Our target is a DUF3846 domain-containing protein from Streptomyces, or possibly one domain of it. The site combines a strand carrying glutamate, serine and hydrophobic side chains with a loop that presents an arginine and a phenylalanine.

Here is the target: MRIMTVTPTDVVYEVHSADATSLTTLQAECGGPVEAISLTADRVMWVHEDGKSLGQPFNRRATAALKAAGRAFPGDWIAGTAVITGRKGPETTSLTDEQLARTYQDLAIR

And here is our starting antibody Fv: VH: QVQLTESGPGLVAPSQSLSITCTVSGFSLTSYHVHWVRQPPGKGLEWLVVIGSNGYKIYNSALKSRLSISKDNSKSQVFLKMNSLQTDDTAMYYCARDRWMRYWGQGTTLTVSS VL: DIELTQSPATLSVTPGDSVSLSCRASQSIDDDVHWYQQKSHESPRLLIKYAATLKSGIPSRFSGSGSGTDFTLSINSVETEDFGMYFCQQNKRGQVTFGGGTKLEIK

Backbone model:
Amino acid sequence: MRIMTVTPTDVVYEVHSADATSLTTLQAECGGPVEAISLTADRVMWVHEDGKSLGQPFNRRATAALKAAGRAFPGDWIAGTAVITGRKGPETTSLTDEQLARTYQDLAIR
Amino acid sequence: QVQLTESGPGLVAPSQSLSITCTVSGFSLTSYHVHWVRQPPGKGLEWLVVIGSNGYKIYNSALKSRLSISKDNSKSQVFLKMNSLQTDDTAMYYCARDRWMRYWGQGTTLTVSS
Amino acid sequence: DIELTQSPATLSVTPGDSVSLSCRASQSIDDDVHWYQQKSHESPRLLIKYAATLKSGIPSRFSGSGSGTDFTLSINSVETEDFGMYFCQQNKRGQVTFGGGTKLEIK
């Protein structure tokens, strides 16, 4: 199982484990209870559900990915660490090679 | 705790203007966007407008000529105005937070009648 | 503008029945559909976001499916507290529309 974490300090890394897509892992990466934001039909961004209210820092790469996916309202932004996973209907899935490559493209900003 | 509370005049004559306020607590209007949605008695939900955290606004295109929205971040208040009221503007008016409207106010009733 | 058409307008069932409620978009909206329940004299309550993601605290008898233009809310074994109105909503590109609603009522 593999997922991708992007921090507000511009660190992007993969998490590889048998339970990488578990709620426990997502909560550990985001620092608390999480909410899902669909990027595409097959990829989801997970963030802390109250990150903005907790004063978590602006995540420029996650915000850019949200905007590139066309999922942001004007003025939307991502606070704190974000995690990207695959999705199949209601199921959270491992990132495929194609999804991983696309996610690196979405997070690449200069 | 996140709360939204609507307040308004209750009863207004036709051709007058509506002014209603959404007062929020438990979050900052500089971090979240707020919607207005109305529901005529016994009917469905109609989205009116959203004001973004940075003040950007998107209006229901069918009603845009009659609507305006503003906010005061320091008072935690969002203001909706609607001009040229008619009897079919009679509805429950709600404010709600988030793009998938996770948090809703209790609503305030507007009756437009002679 | 994107129109959402919900059907049927009214669905009369006995508790324990399983039901499906339809929401059809006038153009593709990917998975950007959200479902709400509204009981009598209450504000709407979010059930499902992004077509299939169940909101935390919502019973597992609720599920959503669909992509593109055709979306379904399913309730497996309806309970008495499930009667009320159900609305779908889309918010692609910031323009928000609701469907006309489906009334779920006791037979």

Each chain is numbered sequentially. All the structures and binding outcomes are computed, not measured.

At the outset, the heavy chain meets target K52 and the F73–G75 stretch, while the light chain lies along target A36–S38 and reaches R71 and R87. Each step mutates the best design so far, which we call the reference.

We begin with heavy-chain S31G/light-chain D31N, which is predicted to hurt binding badly. In the reference, heavy-chain S31 rests against target K52, and light-chain D31 hydrogen-bonds to target S38 and forms salt bridges with R71 and R87. Losing that negative charge may be costly, but the variant has no reliable pose to inspect.

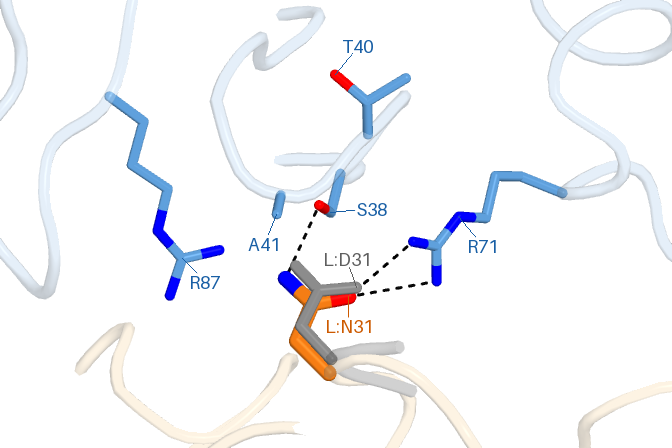
Light-chain D31N near target S38, R71 and R87, with the old side chain gray, the new one orange and target residues blue. Throughout, dashed lines are the polar contacts of just the one model drawn; some don't hold up in repeat predictions, and the text doesn't count them.

Heavy-chain W100Y/light-chain G94F looks, in the model, like a better binder. In CDR-H3, the tryptophan lay against target I37, whereas the tyrosine hydrogen-bonds to E35. In CDR-L3, glycine only grazed target F73, and phenylalanine now covers both A72 and F73. The added hydrophobic contact plausibly helps, though the mutations arrive together. We carry both forward.

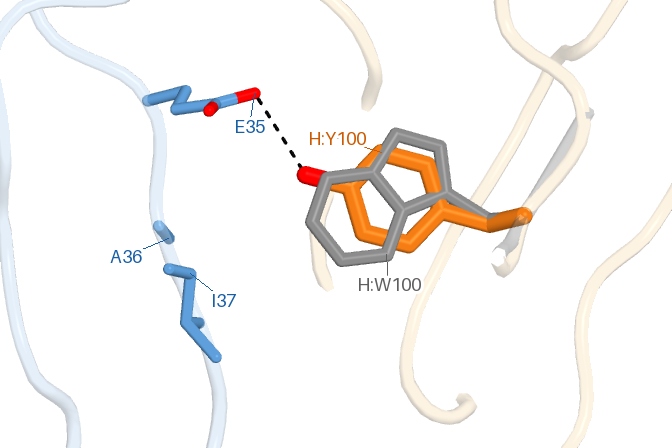
Heavy-chain W100Y with target E35, A36 and I37.

Per the model, heavy-chain S31G/R102T probably impairs recognition severely. Glycine keeps the backbone hydrogen bond to target K52 but loses the packing. In CDR-H3, threonine makes no lasting contact, giving up the arginine's salt bridge to target E35 and its hydrogen bond to the E49 backbone. Either loss could matter.

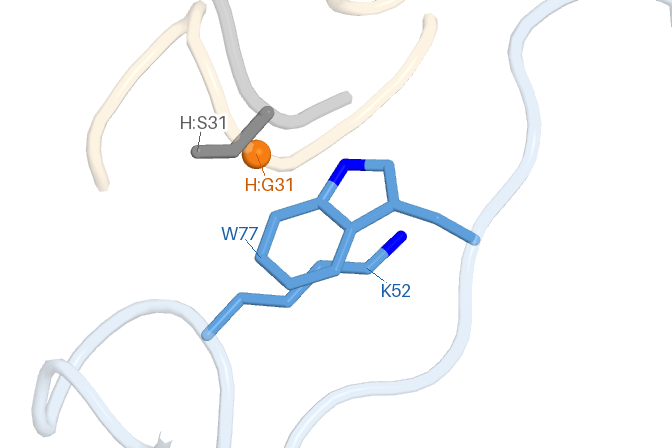
Heavy-chain S31G with target K52 and W77.

With heavy-chain R102K/light-chain Y50K, predicted engagement likely fades sharply. The heavy-chain lysine pairs with target E49 and D50 instead of E35. In CDR-L2, Y50 had lain across target I37 and S38, its backbone hydrogen-bonded to R87. Its replacement hydrogen-bonds to S38 but brings positive charge near R87, a possible repulsion, and the whole pose moves.

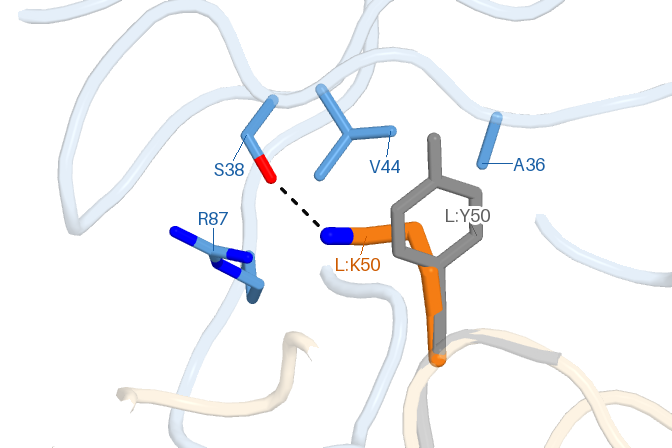
Light-chain Y50K with target A36, S38, V44 and R87, the old binder laid onto the new pose.

Next comes light-chain A51I, which is predicted to hurt binding. The alanine just brushes target R87, and isoleucine finds no stable contact. Neighboring light-chain Y50 loses its backbone hydrogen bond to R87, so the branched side chain may disturb how CDR-L2 sits.

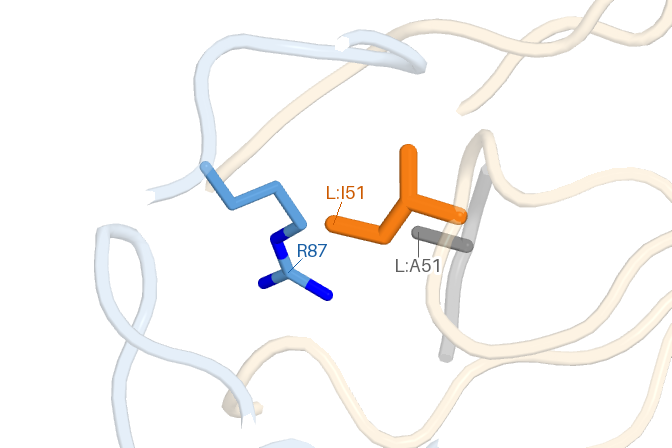
Light-chain A51I with target R87.

Heavy-chain N54Y looks like a much worse binder in the model. This CDR-H2 asparagine only skims target P74 and G75, and tyrosine does settle against G75. Elsewhere, though, heavy-chain S31 and V50 lose their packing on target K52 and F73, and light-chain A52 leaves target G89. The bulky ring may gain its contact at the expense of the wider fit.

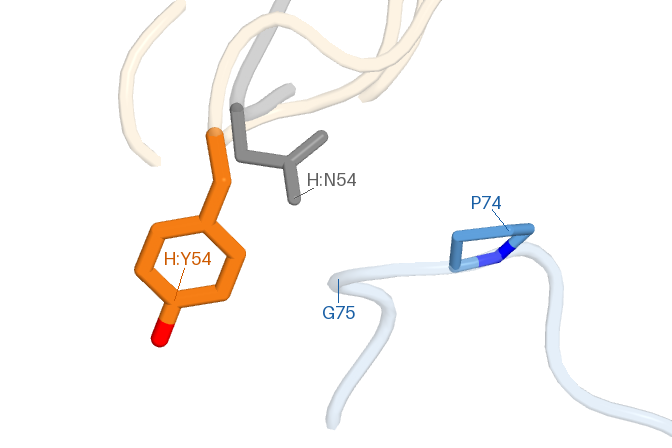
Heavy-chain N54Y with target P74 and G75.

Per the model, light-chain D32L probably enhances recognition. This CDR-L1 aspartate now hardly reaches target R71, whereas leucine lies against it. Arginine has a hydrocarbon stem as well as a charged tip, and the new arrangement seems to suit both: light-chain F94 joins the packing while light-chain D30 gains a salt bridge. Heavy-chain R99 moves from target R71 to D76. This becomes the reference.

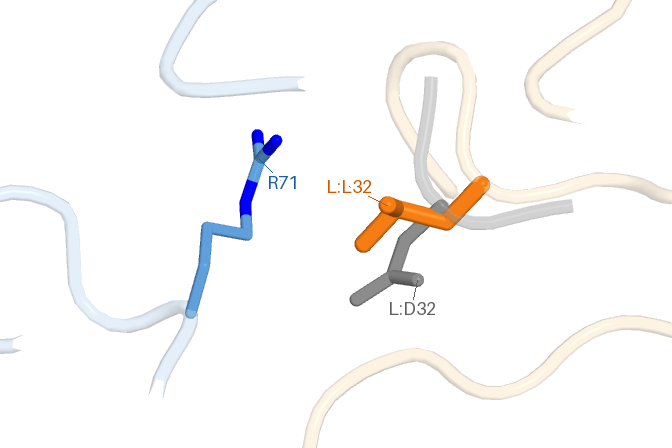
Light-chain D32L with target R71.

With heavy-chain Y100D, predicted engagement likely remains steady. The hydrogen bond to target E35 gives way to a close approach of negative charges, and light-chain D30 loses its salt bridge to target R71. Light-chain K49 gains a hydrogen bond to the target A36 backbone, which may compensate. The tyrosine appears dispensable, but stays in the reference.

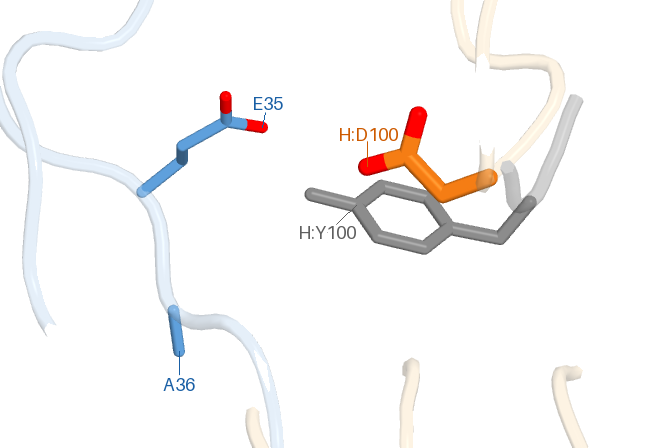
Heavy-chain Y100D with target E35 and A36.

We turn to heavy-chain N54S/light-chain D31S, which is predicted to hurt binding substantially. The heavy-chain serine stays at the fringe of target P74 and G75. The light-chain serine hydrogen-bonds to target R87, but the salt bridges and the bond to S38 are gone. That makes the missing aspartate the likelier cause.

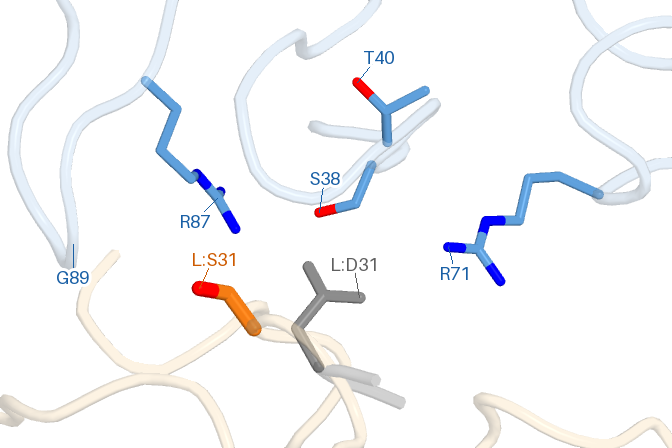
Light-chain D31S with target S38, R71 and R87.

Heavy-chain Y103F/light-chain Y50R is modelled as a far worse binder. Neither heavy-chain residue holds a contact with the target. The arginine abandons the tyrosine's contacts with target I37, S38 and R87 for A36, the pose shifts, and light-chain D31 loses its salt bridge to target R71. Suspicion falls mainly on the light-chain mutation.

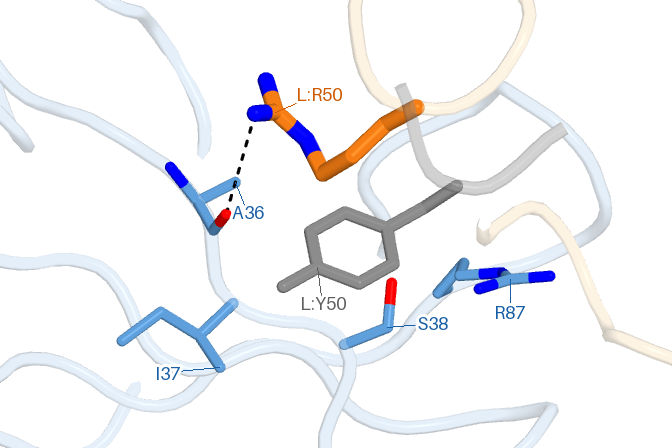
Light-chain Y50R with target A36, I37, S38 and R87.

Per the model, heavy-chain N54L/light-chain Y50T probably impairs recognition greatly. Leucine replaces a polar residue beside target P74 and G75, and threonine removes the ring covering I37 and S38. No dependable pose emerges, so contacts cannot tell us which matters more.

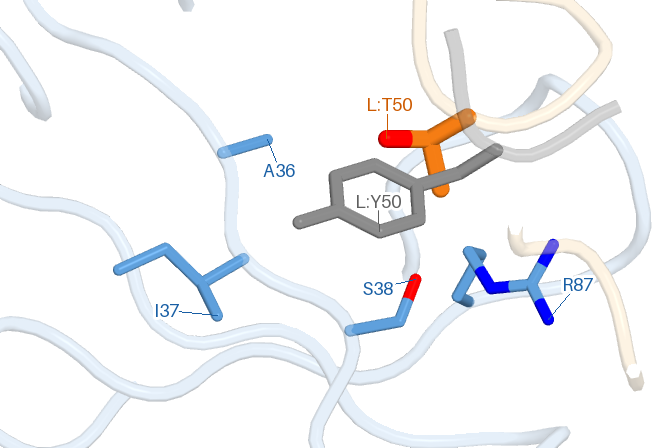
Light-chain Y50T with target A36, I37, S38 and R87.

With heavy-chain Y100T/light-chain L32R, predicted engagement likely falls steeply. Threonine drops the hydrogen bond to target E35. The arginine still lies against target R71 and reaches the S38 backbone, but it puts positive charge beside positive charge, and light-chain D31 loses its salt bridge to R71. Since the heavy-chain position tolerates aspartate, repulsion is the more persuasive explanation.

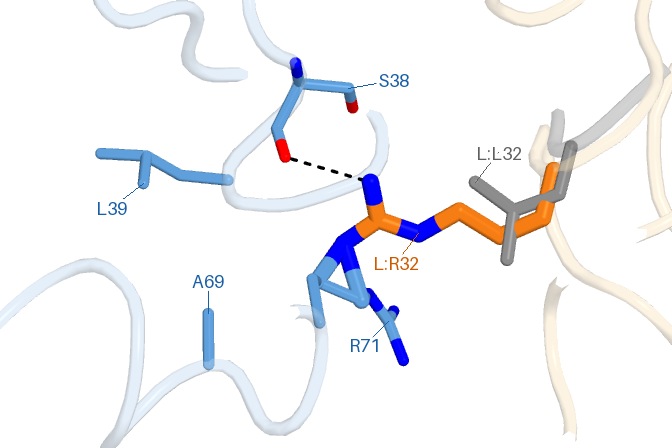
Light-chain L32R with target S38 and R71.

Now consider light-chain L32D/Y50S, which is predicted to hurt binding considerably. The restored aspartate trades packing on target R71 for a salt bridge. Serine hydrogen-bonds to target S38 but no longer covers I37. These polar contacts seem poor substitutes for the lost packing.

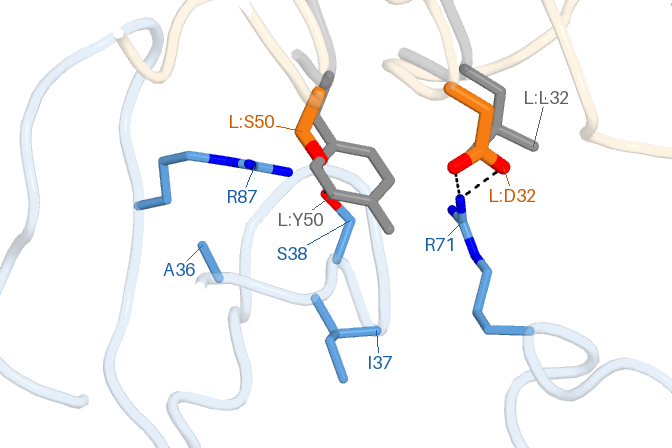
Light-chain L32D/Y50S with target I37, S38, R71 and R87.

Heavy-chain Y100N/light-chain Y50Q also looks much worse in the model. Asparagine loses the hydrogen bond to target E35. Glutamine preserves the contact with target S38 and the backbone bond to R87, yet leaves I37. This hints that the light-chain ring itself matters, although the paired mutation prevents a clean test.

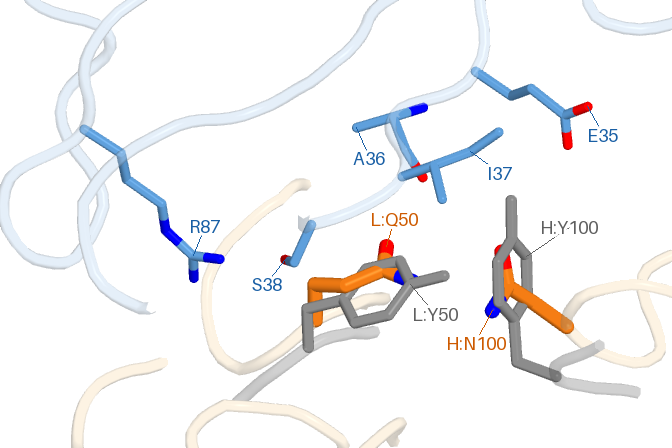
Heavy-chain Y100N/light-chain Y50Q with target E35, I37, S38 and R87.

Per the model, light-chain F94I probably impairs recognition severely. Phenylalanine spans target R71, A72 and F73, while isoleucine scarcely reaches F73. Heavy-chain V50, Y56 and I58 also lose F73, although heavy-chain H35 and R99 pick it up. This single mutation suggests that being hydrophobic is not enough, and that the ring's reach and shape count.

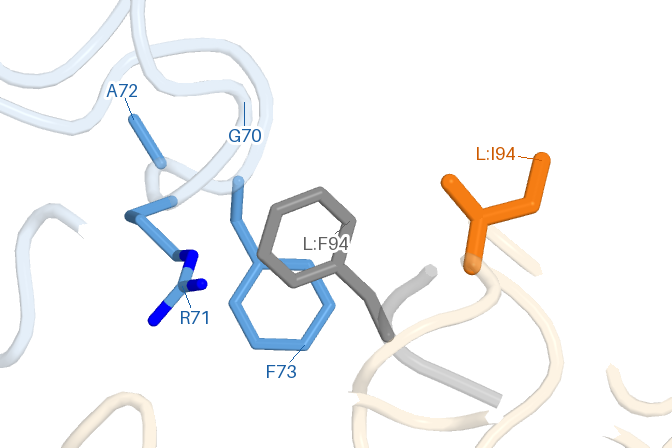
Light-chain F94I with target R71, A72 and F73.

With light-chain T53F/K55M, predicted engagement likely intensifies. In CDR-L2, threonine only grazed target R87, whereas phenylalanine packs against both V44 and R87. Light-chain K49 also gains packing and a hydrogen bond at target A36. Neither the old lysine nor the methionine holds a target contact, so the ring is the likelier contributor, though it is not tested alone. Both mutations enter the reference.

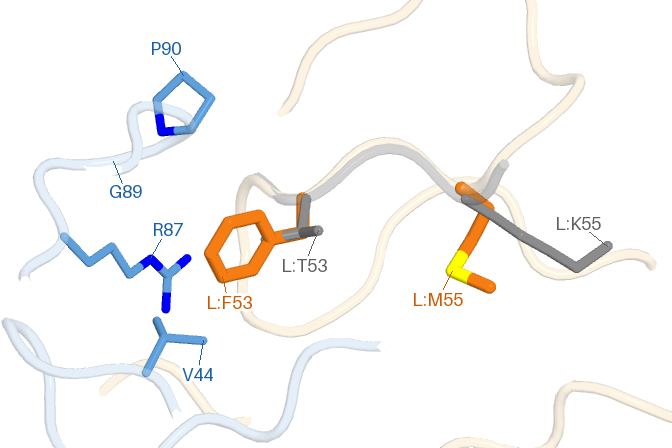
Light-chain T53F/K55M with target V44, R87, G89 and P90.

Then we have light-chain D31Q/Y50R, which is predicted to hurt binding badly. It removes the charge that bridges target R71 and R87 and replaces the ring on I37 and S38 with a positive side chain. That could be a poor match for this basic patch, but there is no trustworthy pose to confirm it.

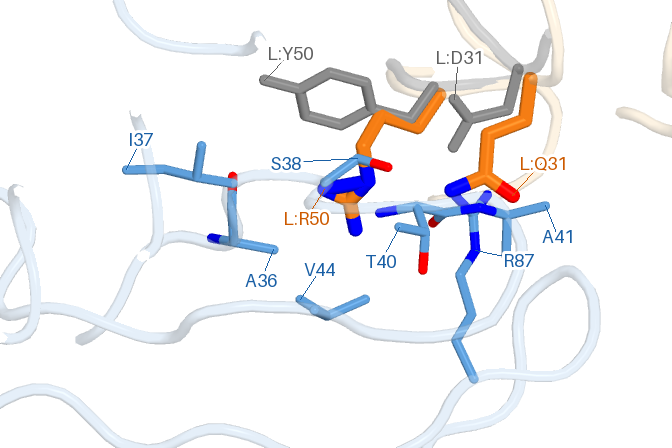
Light-chain Y50R/D31Q with target I37, S38 and R87, the variant laid onto the earlier design's pose.

The best design therefore carries heavy-chain W100Y and light-chain D32L/T53F/K55M/G94F. Its interface is confidently modelled, and it is predicted to bind far better than the start.

Here is its sequence: VH: QVQLTESGPGLVAPSQSLSITCTVSGFSLTSYHVHWVRQPPGKGLEWLVVIGSNGYKIYNSALKSRLSISKDNSKSQVFLKMNSLQTDDTAMYYCARDRYMRYWGQGTTLTVSS VL: DIELTQSPATLSVTPGDSVSLSCRASQSIDDLVHWYQQKSHESPRLLIKYAAFLMSGIPSRFSGSGSGTDFTLSINSVETEDFGMYFCQQNKRFQVTFGGGTKLEIK

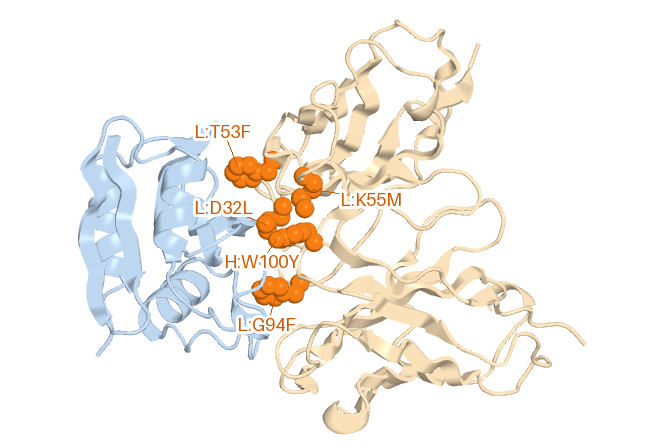
The final complex, with the target pale blue, the binder pale orange and side chains that differ from the start as orange spheres.

So what does this target want? The predictions favor an aromatic ring at light-chain 94, covering target R71 through F73, with heavy-chain H33, V50, Y56 and I58 gathered around F73. Around the target's arginines, they favor both charge and packing: light-chain D31 pairs with R71 and R87, D30 and L32 meet R71, and F53 covers V44 and R87. They also favor keeping light-chain Y50 on target I37 and S38. The case for D31, Y50 and F53, however, rests on paired mutations.

Heavy-chain 100 appears more permissive. Variants replacing heavy-chain S31 or R102 fare poorly, though always alongside another mutation, and R102 shows no steady contact in the final model. The predictions argue against extra bulk at light-chain 51 or heavy-chain 54, and against placing positive charge beside target R71 or R87.